# A nanobody against a Geobacteraceae plasmid stabilization protein

The starting design is a 113-residue nanobody (VHH) modelled against a plasmid stabilization protein from Geobacteraceae.

Starting design: QVQLQESGGGLVQAGGSLRLSCAASGNTDNLGIMGWYRQAPGKEREFVAAIRRDGKALYADSVKGRFTISRDNAKNTVYLQMNSLKPEDTAVYYCASILFGYWGQGTQVTVSS

Target: MNIRFLEPAQNELDDAFDWYEMEQSGLGHRFLAEIQSALKRITVFPDSCSVIAPGLRRCMTRKFPYILVYGVERDTVIVVAVAHMHRRPRYWQGR

Folding the sequences together gives this model.
């Protein structure tokens, strides 16, 4: 399966990487490894994560307080948000 | 599919400079954060520098002040300007699309004392 990020989700990922790497050298890379692991699970089992709205699912990262909000269109995973767990619920609606 | 091709490596004396290029081709619409990594013989691959789409850069401590990463999004090309080179900078340098796991073939940089 292919993976595509909506621009706001890409910005969220980049900002999180920058934040963690500023906190500690190497921590941003560990964050990206967790995101990559979550994306791999999604591409192998696209229907395994919780449905949160019509056509949208949520997948939790294991070691960081982040979730991926995504949908599937044909053979493509579309990442709608890379969201910190403590963000306002559904703040990504309208994307 | 994305292909990454590094160029610009070579042999240089200590104190010298090299500029590496990484040209991306294929489906380049979503390359994300691009990075340079290096691997010396018998060592693990190590992070050198990363650059976001907006041009914000991040460096390993060992290269800060000597190396500069930049990108030209119109050309889908990332650069690494390496100044004040030291023998310990000798390695194969790899370009990567970090999150998506695309890697180039690598280019050799050899710094003689």
């Amino acid at each position: 399966m292919n993976i595509r990020f909506l621009e706001p989700a890409q910005n969220e990922l980049d900002d999180a990487f920058d934040w963690y790497e500023m906190e500690q050298s190497g921590l941003g890379h560990r964050f990206l490894a967790e995101i990559q692991s979550a994306l791999k699970r999604i591409t192998v089992f696209p229907d395994s994560c919780s449905v949160i709205a019509p056509g949208l699912r949520r997948c939790m990262t294991r070691k960081f307080p982040y979730i991926l909000v995504y949908g599937v269109e044909r053979d493509t995973v579309i990442v709608v948000a890379v969201a910190h767990m403590h963000r306002r619920p559904r703040y990504w609606q309208g994307r | 599919q994305v292909q990454l091709q590094e160029s610009g490596g070579g042999l240089v004396q200590a104190g010298g400079s090299l500029r590496l290029s990484c040209a991306a081709s294929g489906n380049t619409d979503n390359l994300g954060i691009m990075g340079w990594y290096r691997q010396a013989p018998g060592k693990e691959r190590e992070f050198v520098a990363a650059i976001r789409r907006d041009g914000k850069a991040l460096y390993a401590d060992s290269v800060k002040g000597r190396f500069t990463i930049s990108r030209d999004n119109a050309k889908n090309t990332v650069y690494l300007q390496m100044n004040s080179l030291k023998p310990e900078d000798t390695a194969v340098y790899y370009c990567a699309s970090i999150l998506f796991g695309y890697w180039g073939q690598g280019t050799q940089v050899t710094v003689s004392s």

All structures and binding outcomes here are computed, and none is measured. Numbering is sequential along each chain and follows no antibody scheme.

The nanobody sits across a helical surface and a strand of the target. In CDR2, Arg52 and Lys56 form salt bridges with target Asp15 and Asp18 respectively, and Leu58 lies against target Phe17 and Glu21. Ile33 in CDR1 meets target Asp14 and Phe17, while framework Tyr37 and Phe47 engage target His29. CDR3 supplies hydrophobic side chains: Ile98 rests on target Leu32, Leu99 on target Phe5, Ile35, Gln36 and Leu39, and Phe100 on target Ile3 and Phe5.

All mutations are in the binder. Each variant is built on and compared with the baseline, the best design up to that point.

## The acidic helix and the neighbouring strand

The model suggests that p.Arg52Tyr leaves affinity for the target much lower than before. The arginine lies against target Asp14 and pairs with Asp15, whereas the tyrosine variant cannot be placed reliably. A neutral ring is probably a poor substitute for a flexible, positive side chain beside these carboxylates.

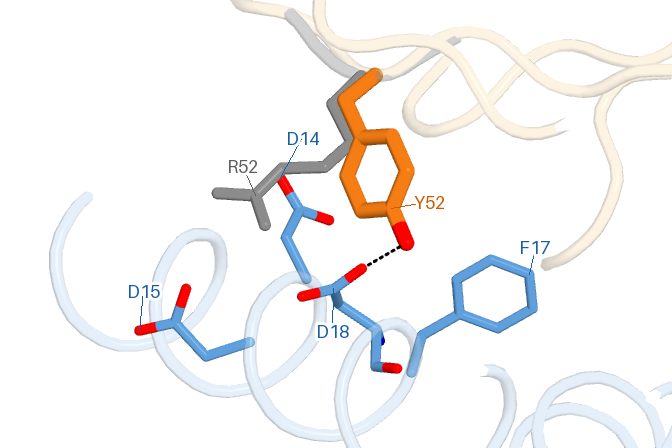
The p.Arg52Tyr site, with the old side chain in gray, the new one in orange, and target Asp14, Asp15, Phe17 and Asp18 in blue. Each close-up shows one of several predicted models, with close polar atoms joined by dashes; some don't hold up in repeat predictions, and the text doesn't count them.

There is reason to expect that p.Asn30Ile makes binding neither stronger nor weaker. In CDR1, the asparagine grazes target Ile3, Arg4, Phe5 and Gln10, and isoleucine brushes only Ile3. Neither seems to contribute much here, and the baseline keeps asparagine.

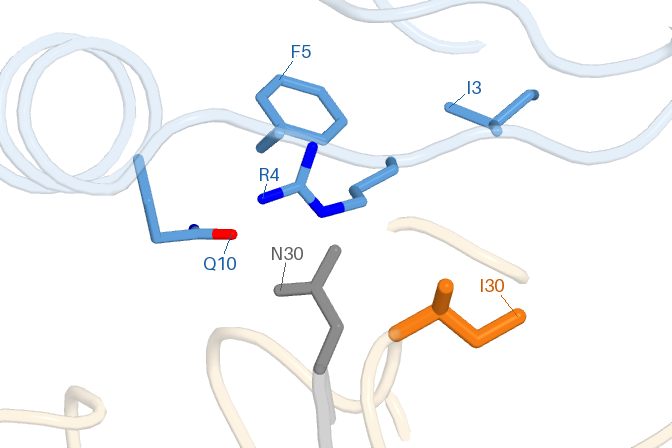
Mutation p.Asn30Ile beside target Ile3, Arg4, Phe5 and Gln10.

The computed verdict on p.Gly32Tyr with p.Ile98Gly is greatly reduced binding. Binder Gly32 originally skims target Gln10 and Ile98 covers target Leu32; afterwards the complex is uncertain. Added bulk in CDR1, a lost hydrophobic contact in CDR3, or both could be responsible.

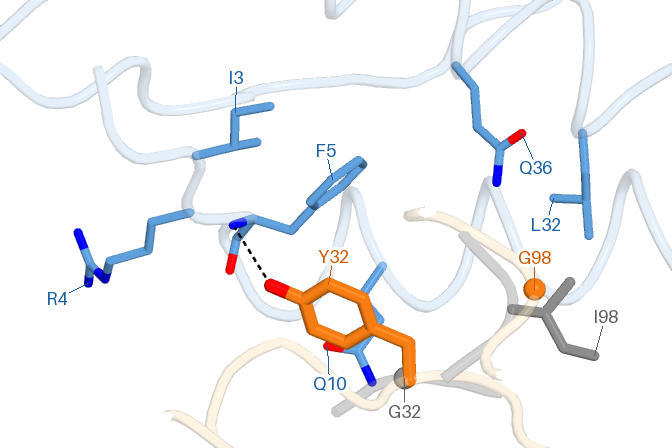
Mutations p.Gly32Tyr and p.Ile98Gly, with target residues including Phe5, Gln10 and Leu32.

The model suggests that p.Asp54Ser leaves affinity far lower than before. This CDR2 aspartate has no consistent contact with the target, yet the serine variant lacks a dependable binding mode. The contacts do not explain the loss.

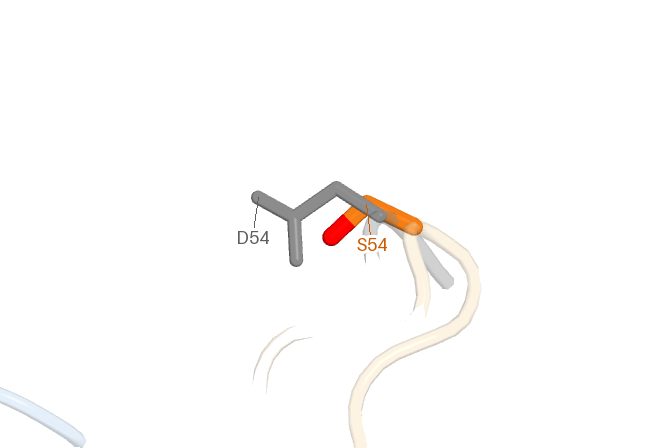
Mutation p.Asp54Ser, with no target residue near enough to draw.

There is reason to expect that p.Arg52Gln makes binding much weaker. Glutamine can form hydrogen bonds but cannot reproduce the salt bridge to target Asp15, and no convincing complex emerges. Polarity alone appears insufficient.

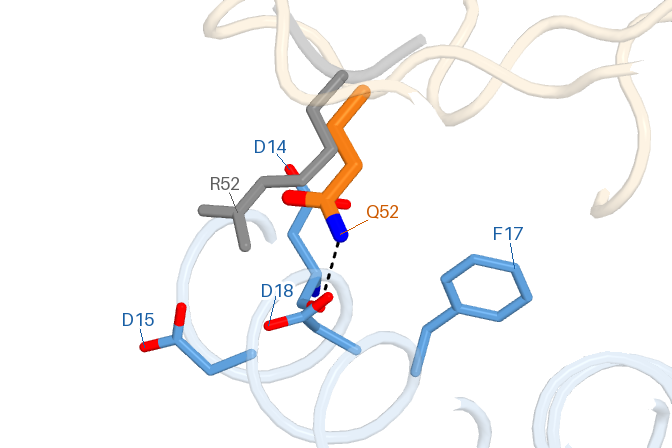
Mutation p.Arg52Gln beside target Asp14, Asp15, Phe17 and Asp18.

## The rim at target Ile3 and Gln36

The predicted verdict on p.Asn30Trp with p.Gly101Thr is reduced binding. Both original residues make only glancing contact, Asn30 around the target strand and Gly101, in CDR3, at target Gln36. With both enlarged, the nanobody's placement becomes doubtful, and neither mutation can be singled out.

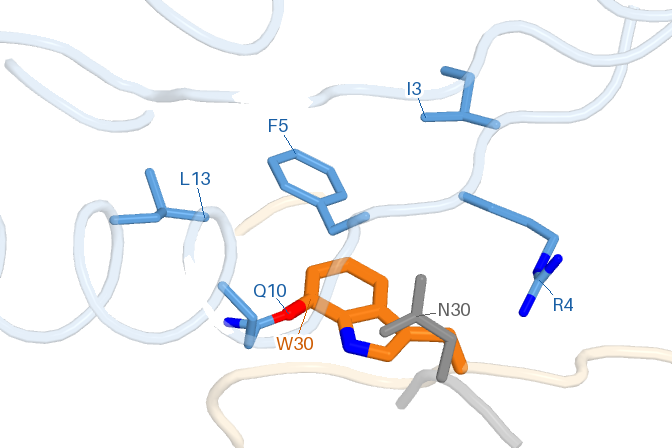
Mutation p.Asn30Trp near target Ile3, Arg4, Phe5, Gln10 and Leu13.

The model suggests that p.Gly101Pro leaves affinity about where it was. Proline settles against target Gln36 and the binder's Ile98 backbone gains a hydrogen bond to that residue, but binder Leu99 stops packing against it. These changes may cancel, and the starting design remains the baseline.

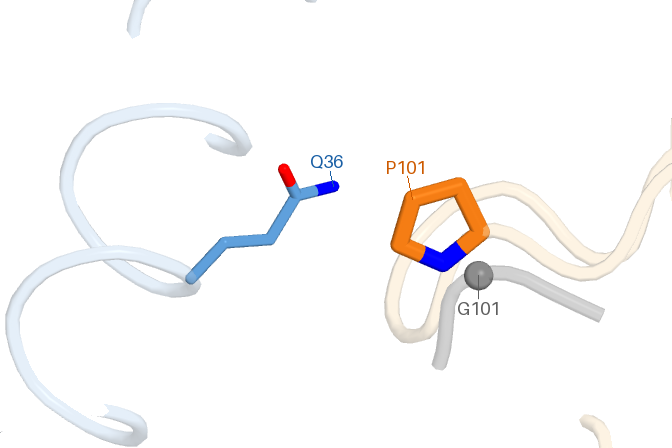
Mutation p.Gly101Pro next to target Gln36.

## Around target Asp14 and Phe17

There is reason to expect that p.Arg52His makes binding weaker. Arginine's contacts with target Asp14 and Asp15 give way to a poorly defined complex. Histidine is shorter and mostly uncharged at neutral pH, so it probably pairs less well with the aspartates.

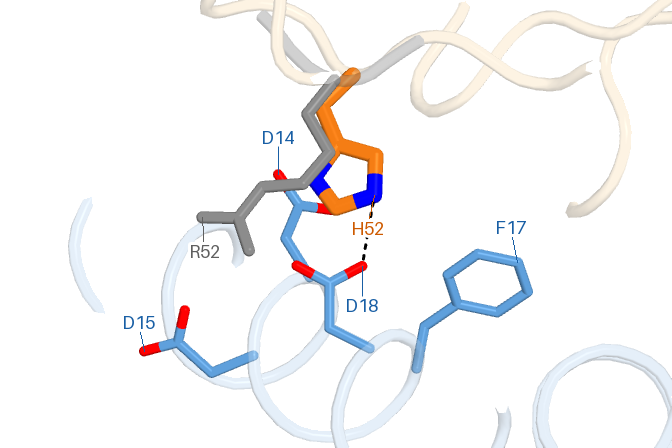
Mutation p.Arg52His beside target Asp14, Asp15, Phe17 and Asp18.

The computed verdict on p.Ile33Leu is improved binding. Isoleucine touches target Asp14 and Phe17, while leucine keeps only Phe17; binder Leu99 also loses its packing with target Gln36. Moving the side chain's branch outward may suit the aromatic ring while taking a nonpolar group away from a carboxylate. This variant becomes the baseline.

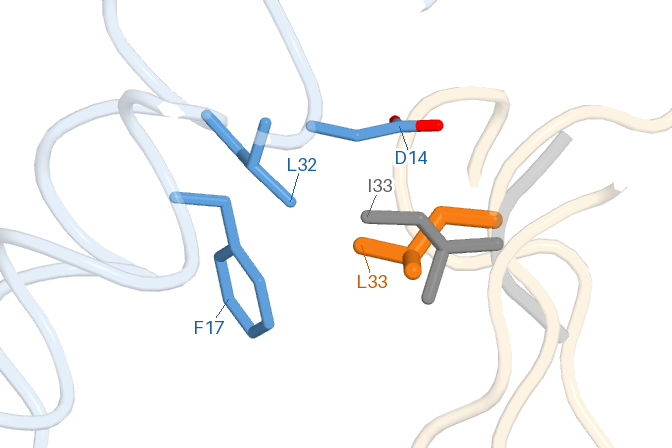
Mutation p.Ile33Leu with target Asp14, Phe17 and Leu32.

The model suggests that p.Arg52Gln, now on the Leu33 baseline, leaves affinity lower than before. Here arginine forms salt bridges with target Asp14, Asp15 and Asp18. Glutamine still lies against Asp14 and hydrogen-bonds to Asp15 and Asp18. Since the partners are the same, the missing charge is the likely cause.

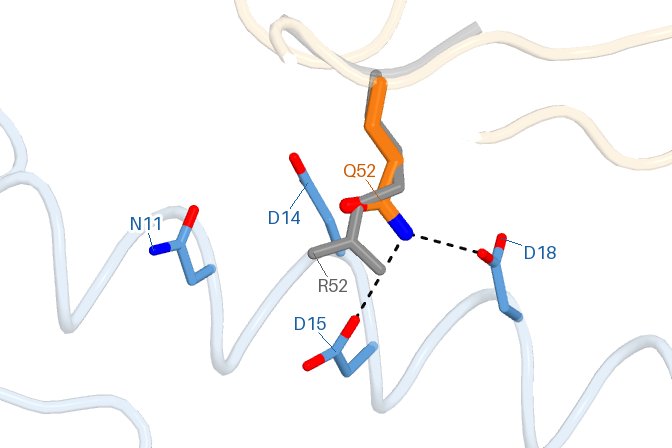
Mutation p.Arg52Gln among target Asn11, Asp14, Asp15 and Asp18.

There is reason to expect that p.Arg52Ser with p.Ile98Phe makes binding far weaker. The baseline's salt bridges at position 52 and its Ile98 contact with target Leu32 give way to an unreliable model. Losing arginine could be enough, so the effect of the larger ring at position 98 is unknown.

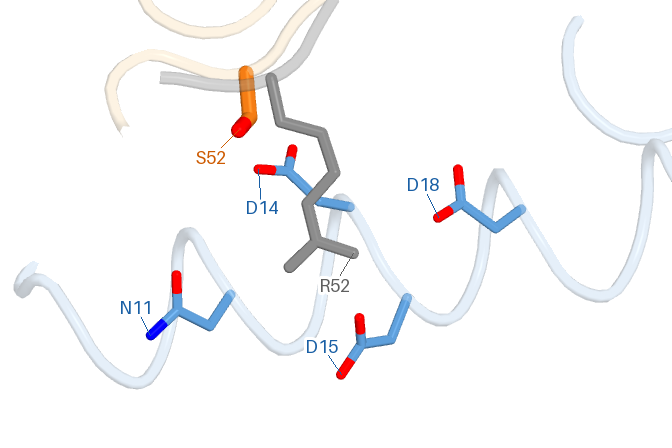
Mutation p.Arg52Ser near target Asn11, Asp14, Asp15 and Asp18.

## The hydrophobic patch and the surrounding loops

The predicted verdict on p.Phe100Asp is sharply reduced binding. Phenylalanine covers target Ile3 and Phe5, and with aspartate the model finds no trustworthy arrangement. A small, charged group would presumably be costly to bury against these nonpolar strand residues.

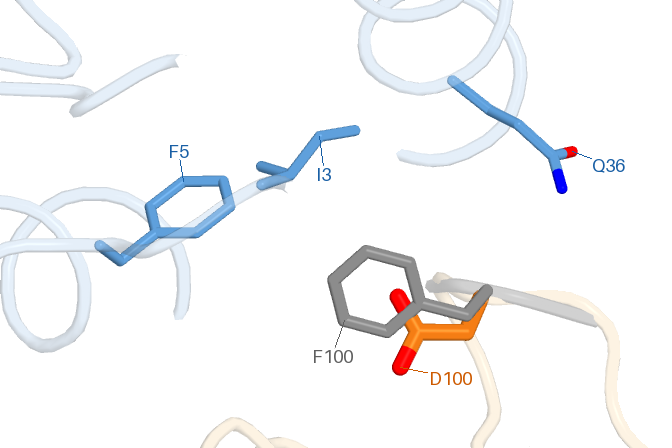
Mutation p.Phe100Asp overlaid on the baseline pose, with target Ile3, Phe5 and Gln36.

The model suggests that p.Asp54Thr with p.Gly101Glu leaves affinity higher than before. Threonine, like the aspartate, has no lasting target contact, while glutamate rests against target Gln36, which glycine only skimmed. Binder Leu99 gains contact with target Leu32, and binder Arg52 adds packing with target Asp15 but loses its salt bridge to Asp14. The longer side chain at position 101 may help, though neither mutation is tested alone. Both join Leu33 in the baseline.

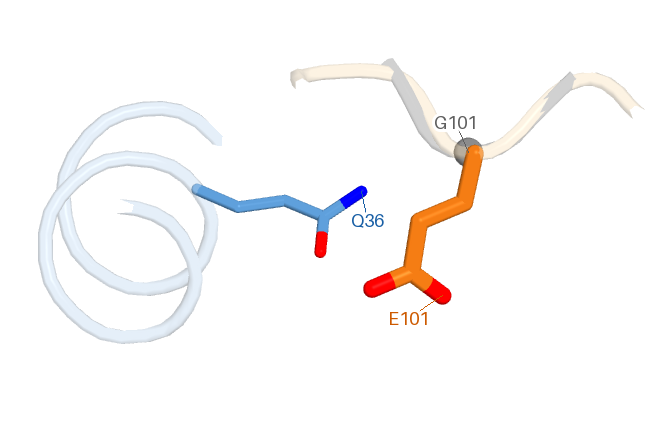
Mutation p.Gly101Glu next to target Gln36.

There is reason to expect that p.Gly32Phe makes binding much weaker. Where glycine only grazes target Gln10, the ring meets target Phe5, Gln10 and Leu13. Binder Leu99 trades target Leu32 for Leu13 and Leu39, and the binder's Ile98 backbone gains a hydrogen bond to target Gln36. The added contacts do not account for the loss; one possibility is that bulk here pushes CDR3 into a less favorable position.

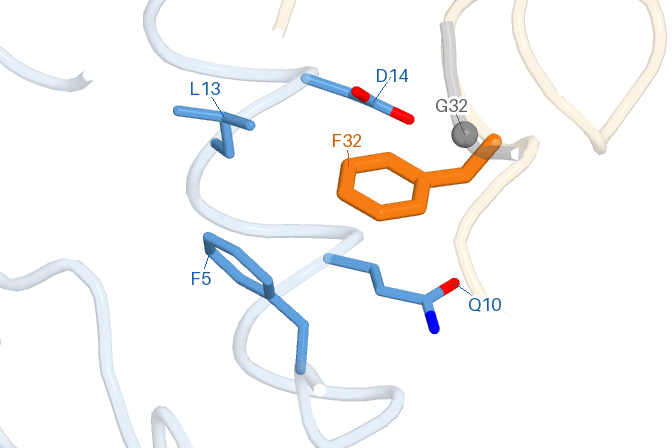
Mutation p.Gly32Phe with target Phe5, Gln10, Leu13 and Asp14.

The computed verdict on p.Phe100Asn is greatly reduced binding. In this baseline the ring lies on target Ile3, and the asparagine variant has no clear placement. As asparagine is neutral, loss of the large hydrophobic side chain is a likelier common cause for both substitutions here than charge.

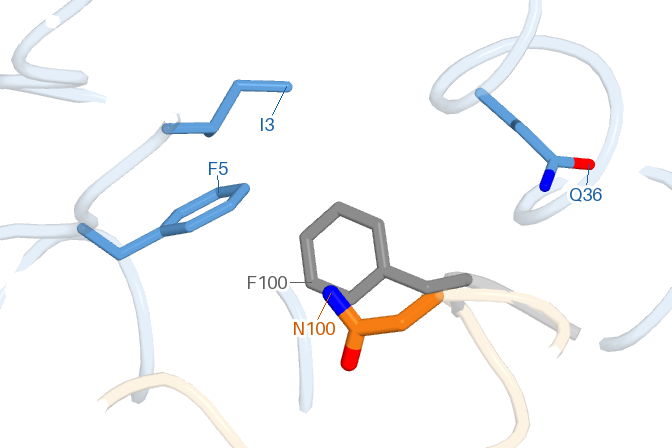
Mutation p.Phe100Asn overlaid on the baseline pose, with target Ile3, Phe5 and Gln36.

The model suggests that p.Leu33Phe with p.Arg52Ile leaves affinity far lower than before. In the baseline, leucine meets target Phe17, while arginine pairs with target Asp15 and Asp18 and hydrogen-bonds to the Asp14 backbone. The variant's orientation is unresolved. Isoleucine cannot supply those polar interactions, and phenylalanine may crowd its site, but the effects cannot be separated.

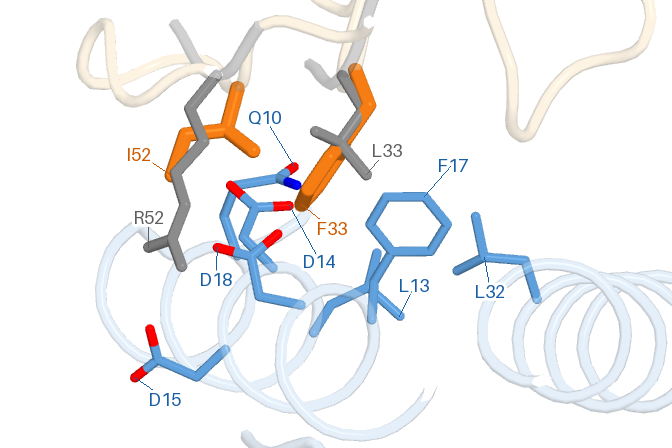
Mutations p.Leu33Phe and p.Arg52Ile overlaid on the baseline pose, with target residues including Asp14, Asp15, Phe17 and Asp18.

There is reason to expect that p.Asn30Leu makes binding stronger. Asparagine lies against target Arg4 in this baseline, whereas leucine only brushes target Ile3. Binder Asp29 takes over the Arg4 contact, and binder Phe100 regains target Phe5. The benefit may therefore come through these other residues, which would fit the lack of gain from similarly nonpolar isoleucine on the starting design. The mutation is kept.

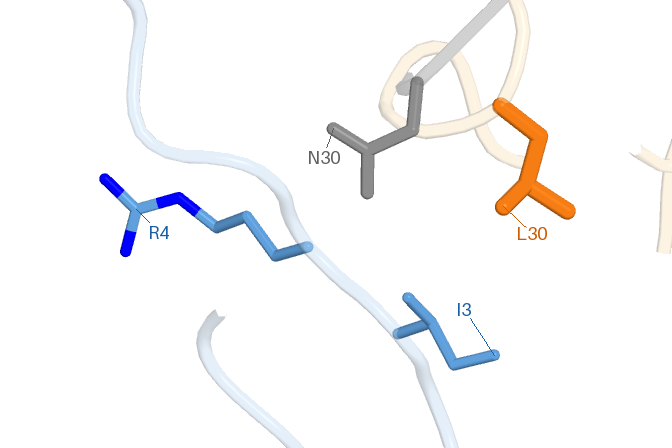
Mutation p.Asn30Leu beside target Ile3 and Arg4.

## The interface as a whole

The best design overall carries p.Asn30Leu, p.Ile33Leu, p.Asp54Thr and p.Gly101Glu. It is predicted to bind far better than the starting design, and its interface is modelled with confidence.

Final design: QVQLQESGGGLVQAGGSLRLSCAASGNTDLLGLMGWYRQAPGKEREFVAAIRRTGKALYADSVKGRFTISRDNAKNTVYLQMNSLKPEDTAVYYCASILFEYWGQGTQVTVSS

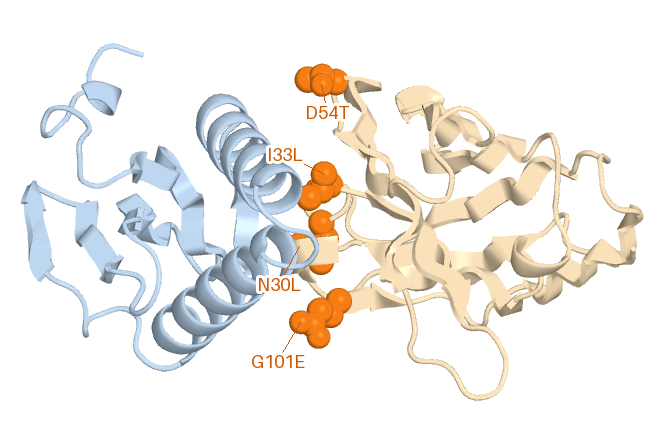
The final complex, with the target in pale blue, the binder in pale orange and the side chains that differ from the start as orange spheres.

The predictions favor a binder that pairs a charged anchor with hydrophobic cover. Position 52 calls for the long, positive arginine facing target Asp14, Asp15 and Asp18, and position 100 for a large nonpolar side chain over target Ile3 and Phe5. Binder Ile98 and Leu99 extend that cover around target Leu32, and leucine is preferred to isoleucine at position 33, against target Phe17. Binder Tyr37, Phe47 and Leu58 also remain in contact, although they, like Leu99, are never varied.

At the binder's periphery, the predictions favor Leu30 and the combination of Thr54 with Glu101. They argue against replacing Arg52, putting small polar residues at position 100, or exchanging Gly32 for an aromatic residue, even one that adds contacts. They also disfavor serine at position 54, so a residue without a stable target contact is not necessarily free to change.